Side-chain preferences of a minibinder against a DUF4275 family protein

A methionine lay at the heart of the chosen site on the target, a DUF4275 family protein from Gammaproteobacteria. Around it ran loops bearing aromatic side chains and several acidic ones. The binder was a 93-residue miniprotein.

Target sequence, possibly a single domain of the protein: MEYEIGPGEVTRIFSEAETKEIDAAWVKAYCKDKQGANIKAFRWHIFSFEKYPAVDGEEANNLYLSKNEPEYIILPNDGECAIETNQLPTECTLMDYLVFPKNMAWTMAFTHEAGWLGPYFAKHKRYEQLNRDNTLELERRMKKQKEIELAKSKGWM

Starting binder sequence: QMRTVTFEELDPDGKDYFRKYGAQIKRRLGLSPADDEEMKANFLIVVSAEATVAEKVAAQRQMFIIAHLASPEAHAALYSVLLAYQKEARRRR

Co-folded model of the target and the binder:
């Protein structure tokens, strides 16, 4: 992993091959109708050329900061390998990058043009189901953690 | 908010990056003297080993604002120089 992010910890560094698979899945999810947008240069062109619905600017930031997910994937625009992290990224030295949960229920796109273009926040066409799946996973993890803490407090573990 | 970093405070790698990529920024962007001074001040933060991630991100954003307001050519040149800097810095870590 060759870039700085925070807060949280990097839980996985994806291989080049895995990164290409993640990128292809993101393109399939968000870029089916890319006519007229140069997504090879910047993936976020799909939003700035309005080929996929997104909110931008302060509204996008507010939606992003409201998110709580089991984990997050950062996908760089510049060909570096993707990573998985355990806290919502609020600081990242990449100039252009995407952030999304593992199932791509939503995506944030950060741009090097943040003063006038973006960031962009977009929902997957199946957002309601995918977002609920993520919420249920968090609930399962919190229930499991409470069971572990209870067992420890009673000396069973 | 606005951390100040001098060239003398930089570690050896930071000094090398500032000399190499700072020279490219000056040569390629064609900024006014005032804009160039502000650009350098932010780039010193970007290459500083002691600056936090948040400070580096804010400085980088300000650099792009300066270039954007100057010209499309300055903006494109800055993107190119910063990408080259970041790629070299990542390889050396």
């Amino acid at each position: 992993m060759e870039y700085e992010i925070g807060p949280g910890e990097v839980t996985r560094i994806f291989s080049e091959a895995e990164t290409k698979e993640i990128d292809a899945a993101w393109v399939k999810a968000y870029c089916k109708d890319k006519q007229g947008a140069n997504i090879k240069a910047f993936r976020w062109h799909i939003f700035s050329f309005e080929k996929y619905p997104a909110v931008d600017g302060e509204e996008a930031n507010n939606l992003y900061l409201s998110k709580n997910e089991p984990e997050y994937i950062i996908l760089p625009n510049d060909g570096e390998c993707a990573i998985e992290t355990n806290q919502l990224p609020t600081e990242c030295t990449l100039m252009d990058y995407l952030v999304f949960p593992k199932n791509m229920a939503w995506t944030m796109a950060f741009t090097h043009e943040a003063g006038w273009l973006g960031p962009y926040f977009a929902k997957h066409k199946r957002y309601e189901q995918l977002n609920r799946d993520n919420t249920l996973e968090l609930e399962r993890r919190m229930k499991k953690q409470k069971e572990i803490e209870l067992a420890k407090s009673k000396g069973w573990m | 908010q606005m951390r100040t970093v001098t060239f003398e405070e930089l570690d050896p790698d930071g000094k090398d990056y500032f000399r190499k990529y700072g020279a490219q920024i000056k040569r390629r962007l064609g900024l006014s003297p005032a804009d160039d001074e502000e650009m350098k001040a932010n780039f010193l933060i970007v290459v500083s080993a002691e600056a936090t991630v948040a400070e580096k991100v804010a400085a980088q954003r300000q650099m792009f604002i300066i270039a954007h307001l100057a010209s499309p050519e300055a903006h494109a040149a800055l993107y190119s120089v910063l990408l080259a800097y970041q790629k070299e810095a990542r390889r050396r870590r």

All structures and effects described here came from computational prediction, and none was confirmed by experiment. Binder helices 3 and 4 converged on the methionine, target M95. Helix 3 reached from target E4 and E91 to W116, while helix 4 ran from target E113 to the acidic D78 and E80. Each mutant was made from, and compared with, the working design, the best binder up to that point.

The first mutant combined Y79->F and R93->E. Binder Y79, in helix 4, had rested against target F42, M95 and H112, while R93, in the terminal loop, had grazed target E2. The pair was predicted to impair binding, and no reliable complex emerged. Losing the hydroxyl or adding a negative charge near an acidic patch could each have been responsible.

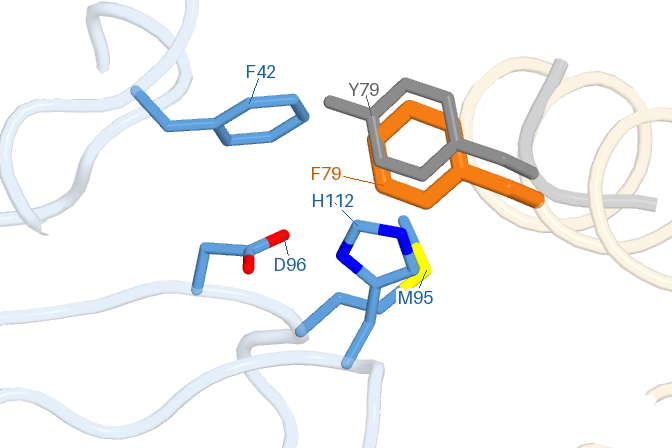
Y79->F near target F42, M95, D96 and H112, with the old side chain in gray, the new one in orange and target residues in blue. These views use one predicted model apiece and draw its polar contacts as dashes; some don't hold up in repeat predictions, and the text doesn't count them.

F64->V was paired with L83->I. Binder F64, in helix 3, had touched target M95 and H112, and L83 had met M95 from helix 4. The modelled interaction became far weaker, with no dependable placement of the binder. Both replacements branch close to the backbone and valine is much smaller than phenylalanine, so the methionine may have lost its close cover.

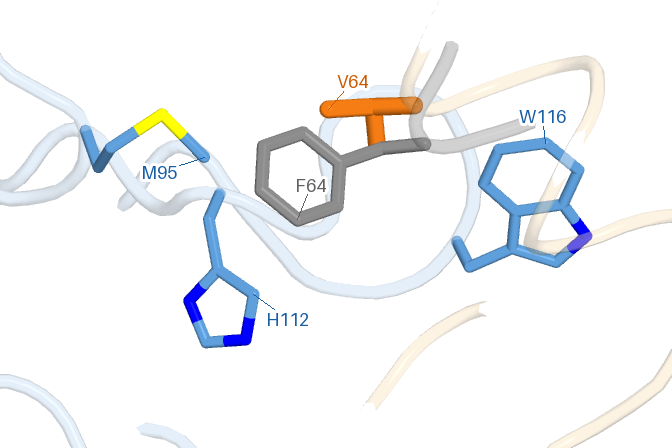
F64->V near target M95, H112 and W116.

H68->V and L82->W altered a helix 3 residue lying against target W116 and a helix 4 residue beside target M95. This mutant was far inferior by the score, and its binding geometry was uncertain. Tryptophan may have crowded the methionine, or valine may have fallen short of W116.

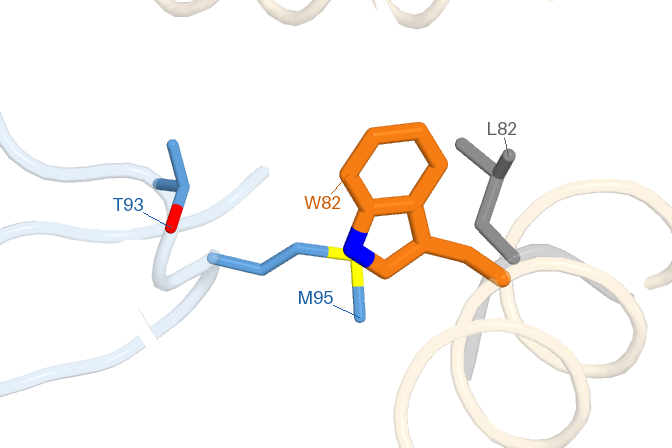
L82->W near target T93 and M95.

Y79->F and L83->I were then combined, changing two of the binder's contacts with target M95. The mutant was expected to be a weaker binder. Both new residues kept their predecessors' partners, and binder H68 gained a hydrogen bond to target W116, which L69 now also touched. Binder K87, however, lost its hydrogen bond to the backbone of target D78. Helix 4 may have settled less well, though neither mutation could be singled out.

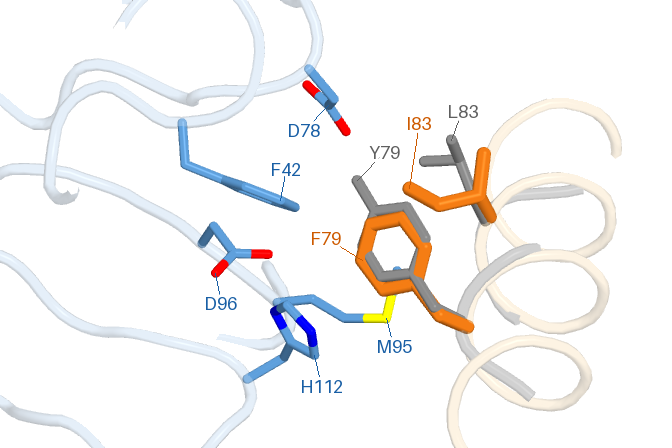
Y79->F and L83->I near target F42, D78, M95, D96 and H112.

L83->K alone put a charged side chain where leucine had touched target M95. It was less likely to bind, by the model. The lysine only skimmed target D78 and M95, and the bond from binder K87 to the D78 backbone was again lost. Despite the nearby acid, this position appeared to need a nonpolar surface more than a positive charge.

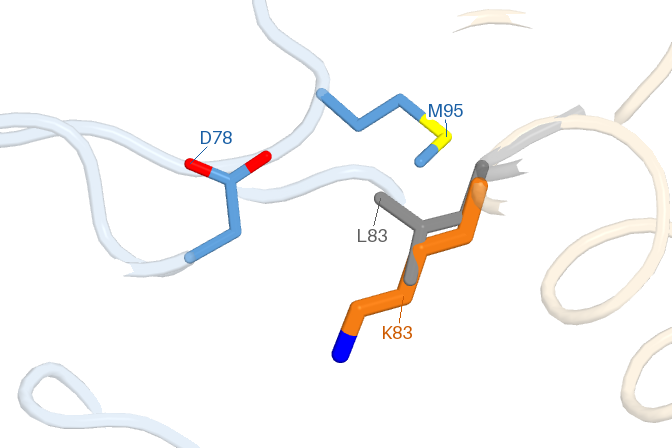
L83->K near target D78 and M95.

L82->I exchanged another neighbour of target M95 for its isomer. Predicted binding was essentially unchanged, and the leucine was retained. Isoleucine kept the methionine contact, suggesting that branching mattered little here at constant size.

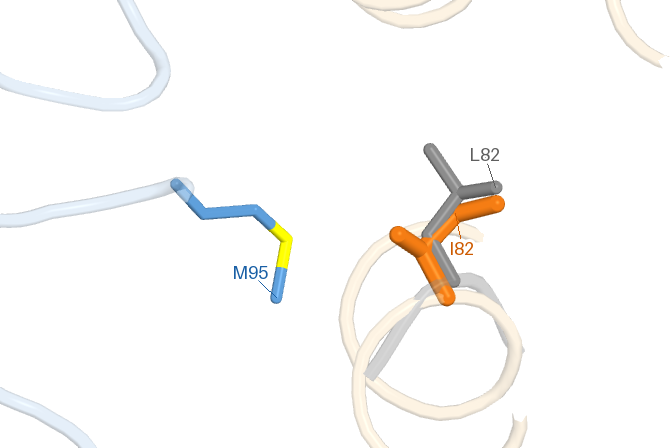
L82->I beside target M95.

R61->L and Y79->S changed a helix 3 arginine that brushed target A114 and the tyrosine spanning target F42, M95 and H112. They were predicted to impair binding severely, and the model could not place the binder with confidence. Serine cannot fill the space of an aromatic ring, which offered a plausible explanation, although the lost arginine may also have mattered.

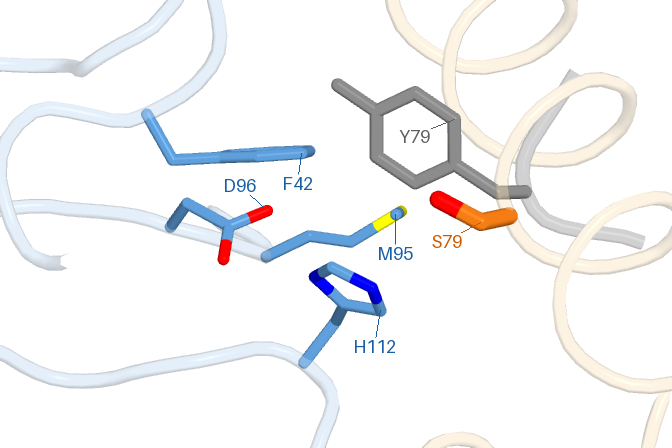
Y79->S near target F42, M95, D96 and H112.

L83->F introduced a ring in place of the leucine touching target M95. The mutant was about equal by the score and was not adopted. Phenylalanine reached target D78 as well as M95, and binder H68 formed a hydrogen bond to target W116. The position evidently had room for a larger nonpolar group, but the added contacts brought no clear benefit.

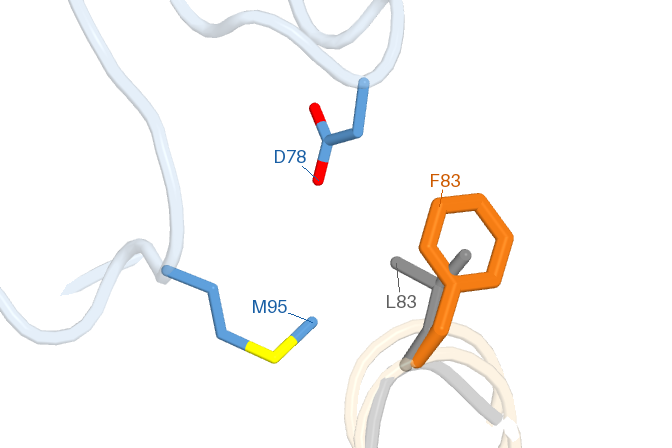
L83->F near target D78 and M95.

V53->I lengthened a helix 3 side chain that lay against target E4 and E91. The modelled interaction grew stronger, and this mutant became the working design. Isoleucine kept both partners and also reached target I5, so its extra carbon probably filled a small nonpolar gap. Elsewhere, binder H75 gained a hydrogen bond to target H112 and L83 met target D78, while V57 lost touch with target C92.

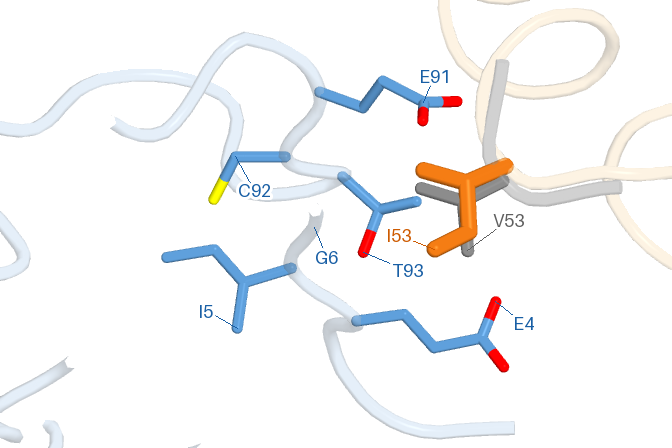
V53->I near target E4, I5, G6, E91, C92 and T93.

H68->Y enlarged the binder ring that rested on target W116. The result was expected to be a weaker binder. Tyrosine still touched the tryptophan, but the hydrogen bond between binder H75 and target H112 disappeared. The larger, rigid ring may have disturbed the local fit without gaining a partner.

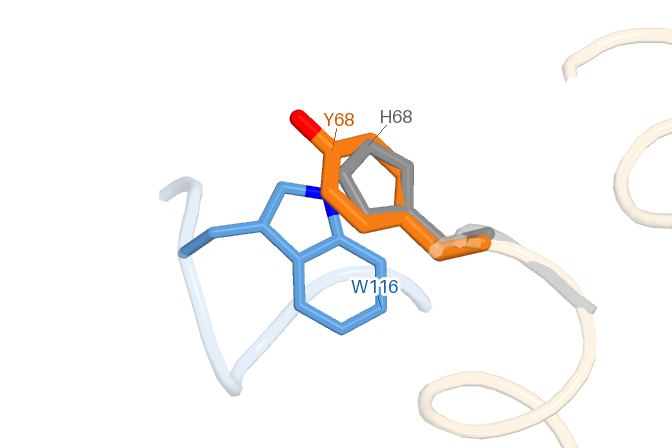
H68->Y beside target W116.

I53->S and F64->I reduced two side chains of helix 3. Binder I53 had contacted target E4, I5 and E91, and F64 had by then spanned target M95, H112 and W116. The mutant was much less likely to bind, by the model, and yielded no trustworthy complex. Removing nonpolar bulk at two points along the helix probably undermined its seating, with each mutation's share unresolved.

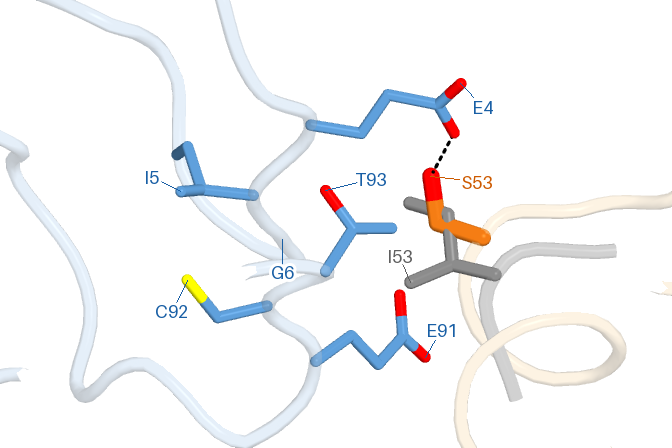
I53->S near target E4, I5, G6, E91, C92 and T93.

K40->Q, at a helix 2 position without a lasting target contact, accompanied H68->K, at the position against target W116. The pair was predicted to improve binding, and both mutations entered the working design. K68 stayed against the tryptophan and formed a salt bridge with target E113, while Q40 made no persistent contact. Binder V57 regained target C92, Q60 hydrogen-bonded to the backbone of target T93, and L69 met W116, although H75 lost its bond to target H112.

Lysine can lay its carbon chain along an aromatic ring and still carry a charge to a nearby acid, which histidine, valine and tyrosine could not do in the same way. This made it the likelier contributor, but it was not tested alone.

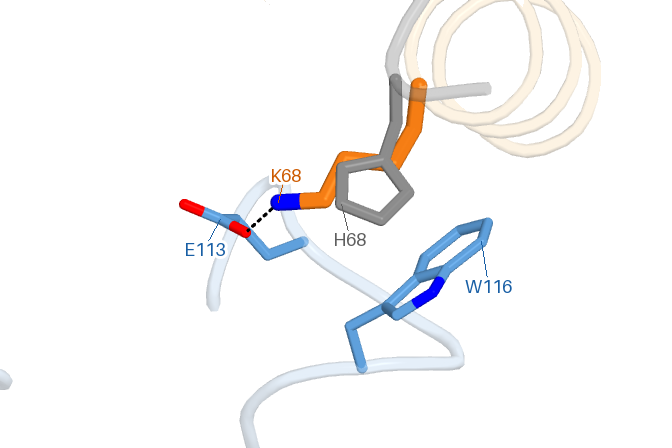
H68->K near target E113 and W116.

L83->N and R90->M both lay in helix 4. The leucine had touched target D78 and M95, and the arginine had lain against target E2 and E80, forming salt bridges with D78 and E80. The mutant was inferior by the score. N83 retained only M95, while M90 contacted target E2, Y3 and E80 without salt bridges. A polar group beside the methionine and a nonpolar one among the acids were both plausible mismatches.

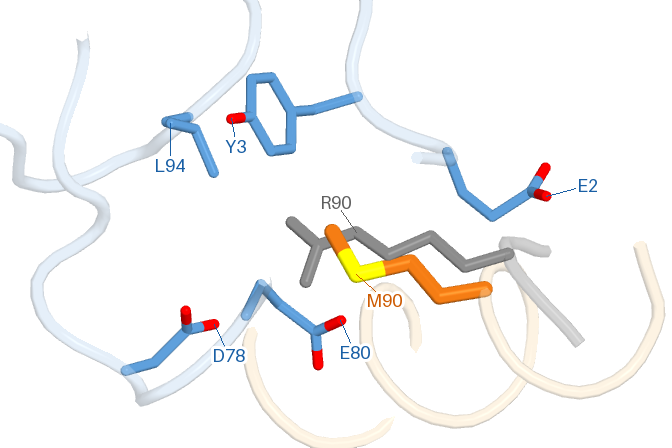
R90->M near target E2, Y3, D78, E80 and L94.

I65->V shortened a helix 3 contact with target W116, and L82->W enlarged a helix 4 contact with target M95. The modelled interaction weakened greatly, leaving the binder's position in doubt. Both mutants carrying W82 had now fared very poorly, whereas isoleucine had been tolerated there. This pointed to a size limit, although the tryptophan always came with another mutation.

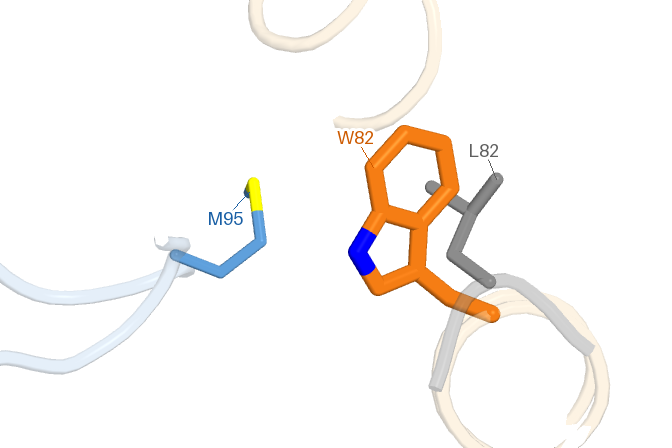
L82->W beside target M95.

K56->Q and L69->E changed opposite ends of the helix 3 interface, where the lysine had formed a salt bridge with target E4 and the leucine had touched target W116. The mutant was less likely to bind, by the model. Q56 only grazed target E4 and T93, E69 remained against W116, and binder Q60 lost its bond to the T93 backbone. Both mutations made the binder more negative opposite an acidic surface, and either could have been costly.

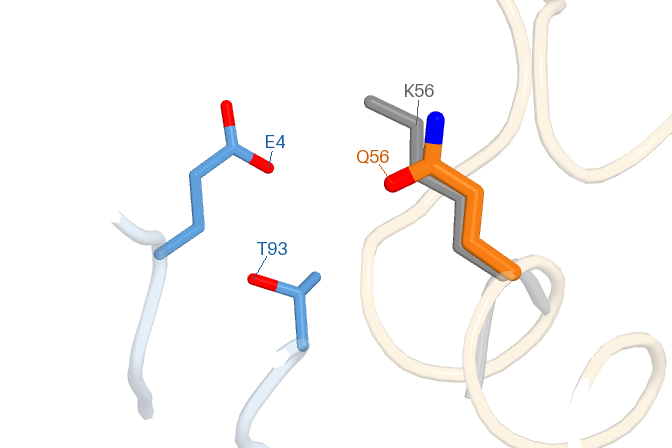
K56->Q near target E4 and T93.

T6->L altered a binder loop residue that had no regular contact with the target. Predicted binding stayed about the same, and the mutation was not kept. The leucine likewise remained out of contact, consistent with a position outside the interface.

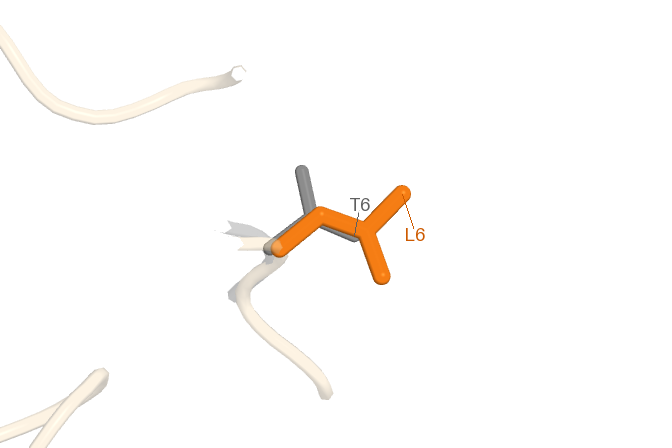
T6->L, with no target residue close enough to be drawn.

R27->E was combined with R90->H. Binder R27, in helix 1, had no stable target contact, whereas R90 had touched target E2 and formed salt bridges with D78 and E80. The mutant was expected to be a stronger binder and became the working design. H90 lay against target E80 and hydrogen-bonded to it, E27 stayed clear of the target, and binder K87 lost its salt bridge with E80. The contacts did not explain the gain, since salt bridges had been given up. A compact polar ring may have suited this edge, or E27 may have acted indirectly through the binder's fold.

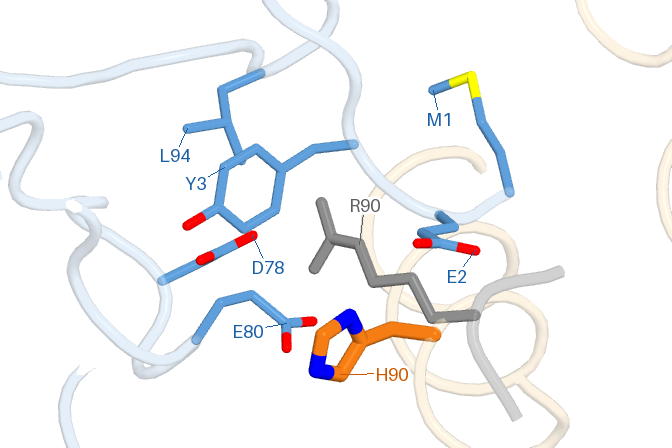
R90->H near target M1, E2, Y3, D78, E80 and L94.

This was the best design overall, carrying R27->E, K40->Q, V53->I, H68->K and R90->H. It was far superior to the starting binder by the score, and its interface was predicted with confidence.

Final binder sequence: QMRTVTFEELDPDGKDYFRKYGAQIKERLGLSPADDEEMQANFLIVVSAEATIAEKVAAQRQMFIIAKLASPEAHAALYSVLLAYQKEAHRRR

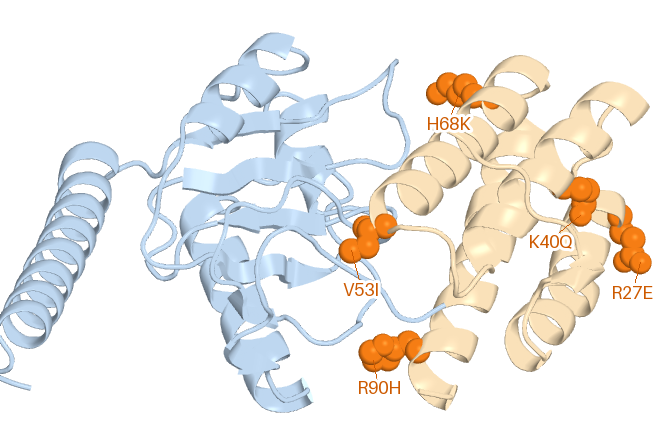
The whole final complex, with the target in pale blue, the binder in pale orange and side chains that differ from the start as orange spheres.

Taken together, the predictions favored a close nonpolar enclosure of target M95, formed by aromatic rings at binder positions 64 and 79, leucine or isoleucine at 82, and leucine or phenylalanine at 83. Isoleucine was preferred to valine at 53, where it reached target I5. Target W116 was best served by binder I65 and L69 together with K68, which also paired with target E113. Around these patches the favored design placed polar side chains, with binder K56 opposite target E4, H90 bonded to target E80, and Q60, Q86 and K87 bonded to the target backbone at T93 or D78.

The predictions argued against lysine at 83 and tyrosine at 68, each tested alone. On the weaker evidence of paired mutations, they also discouraged shrinking the side chains at 53, 64 or 79, removing the hydroxyl of Y79, placing tryptophan at 82 or asparagine at 83, giving up the charge of K56, and adding acids at 69 or 93.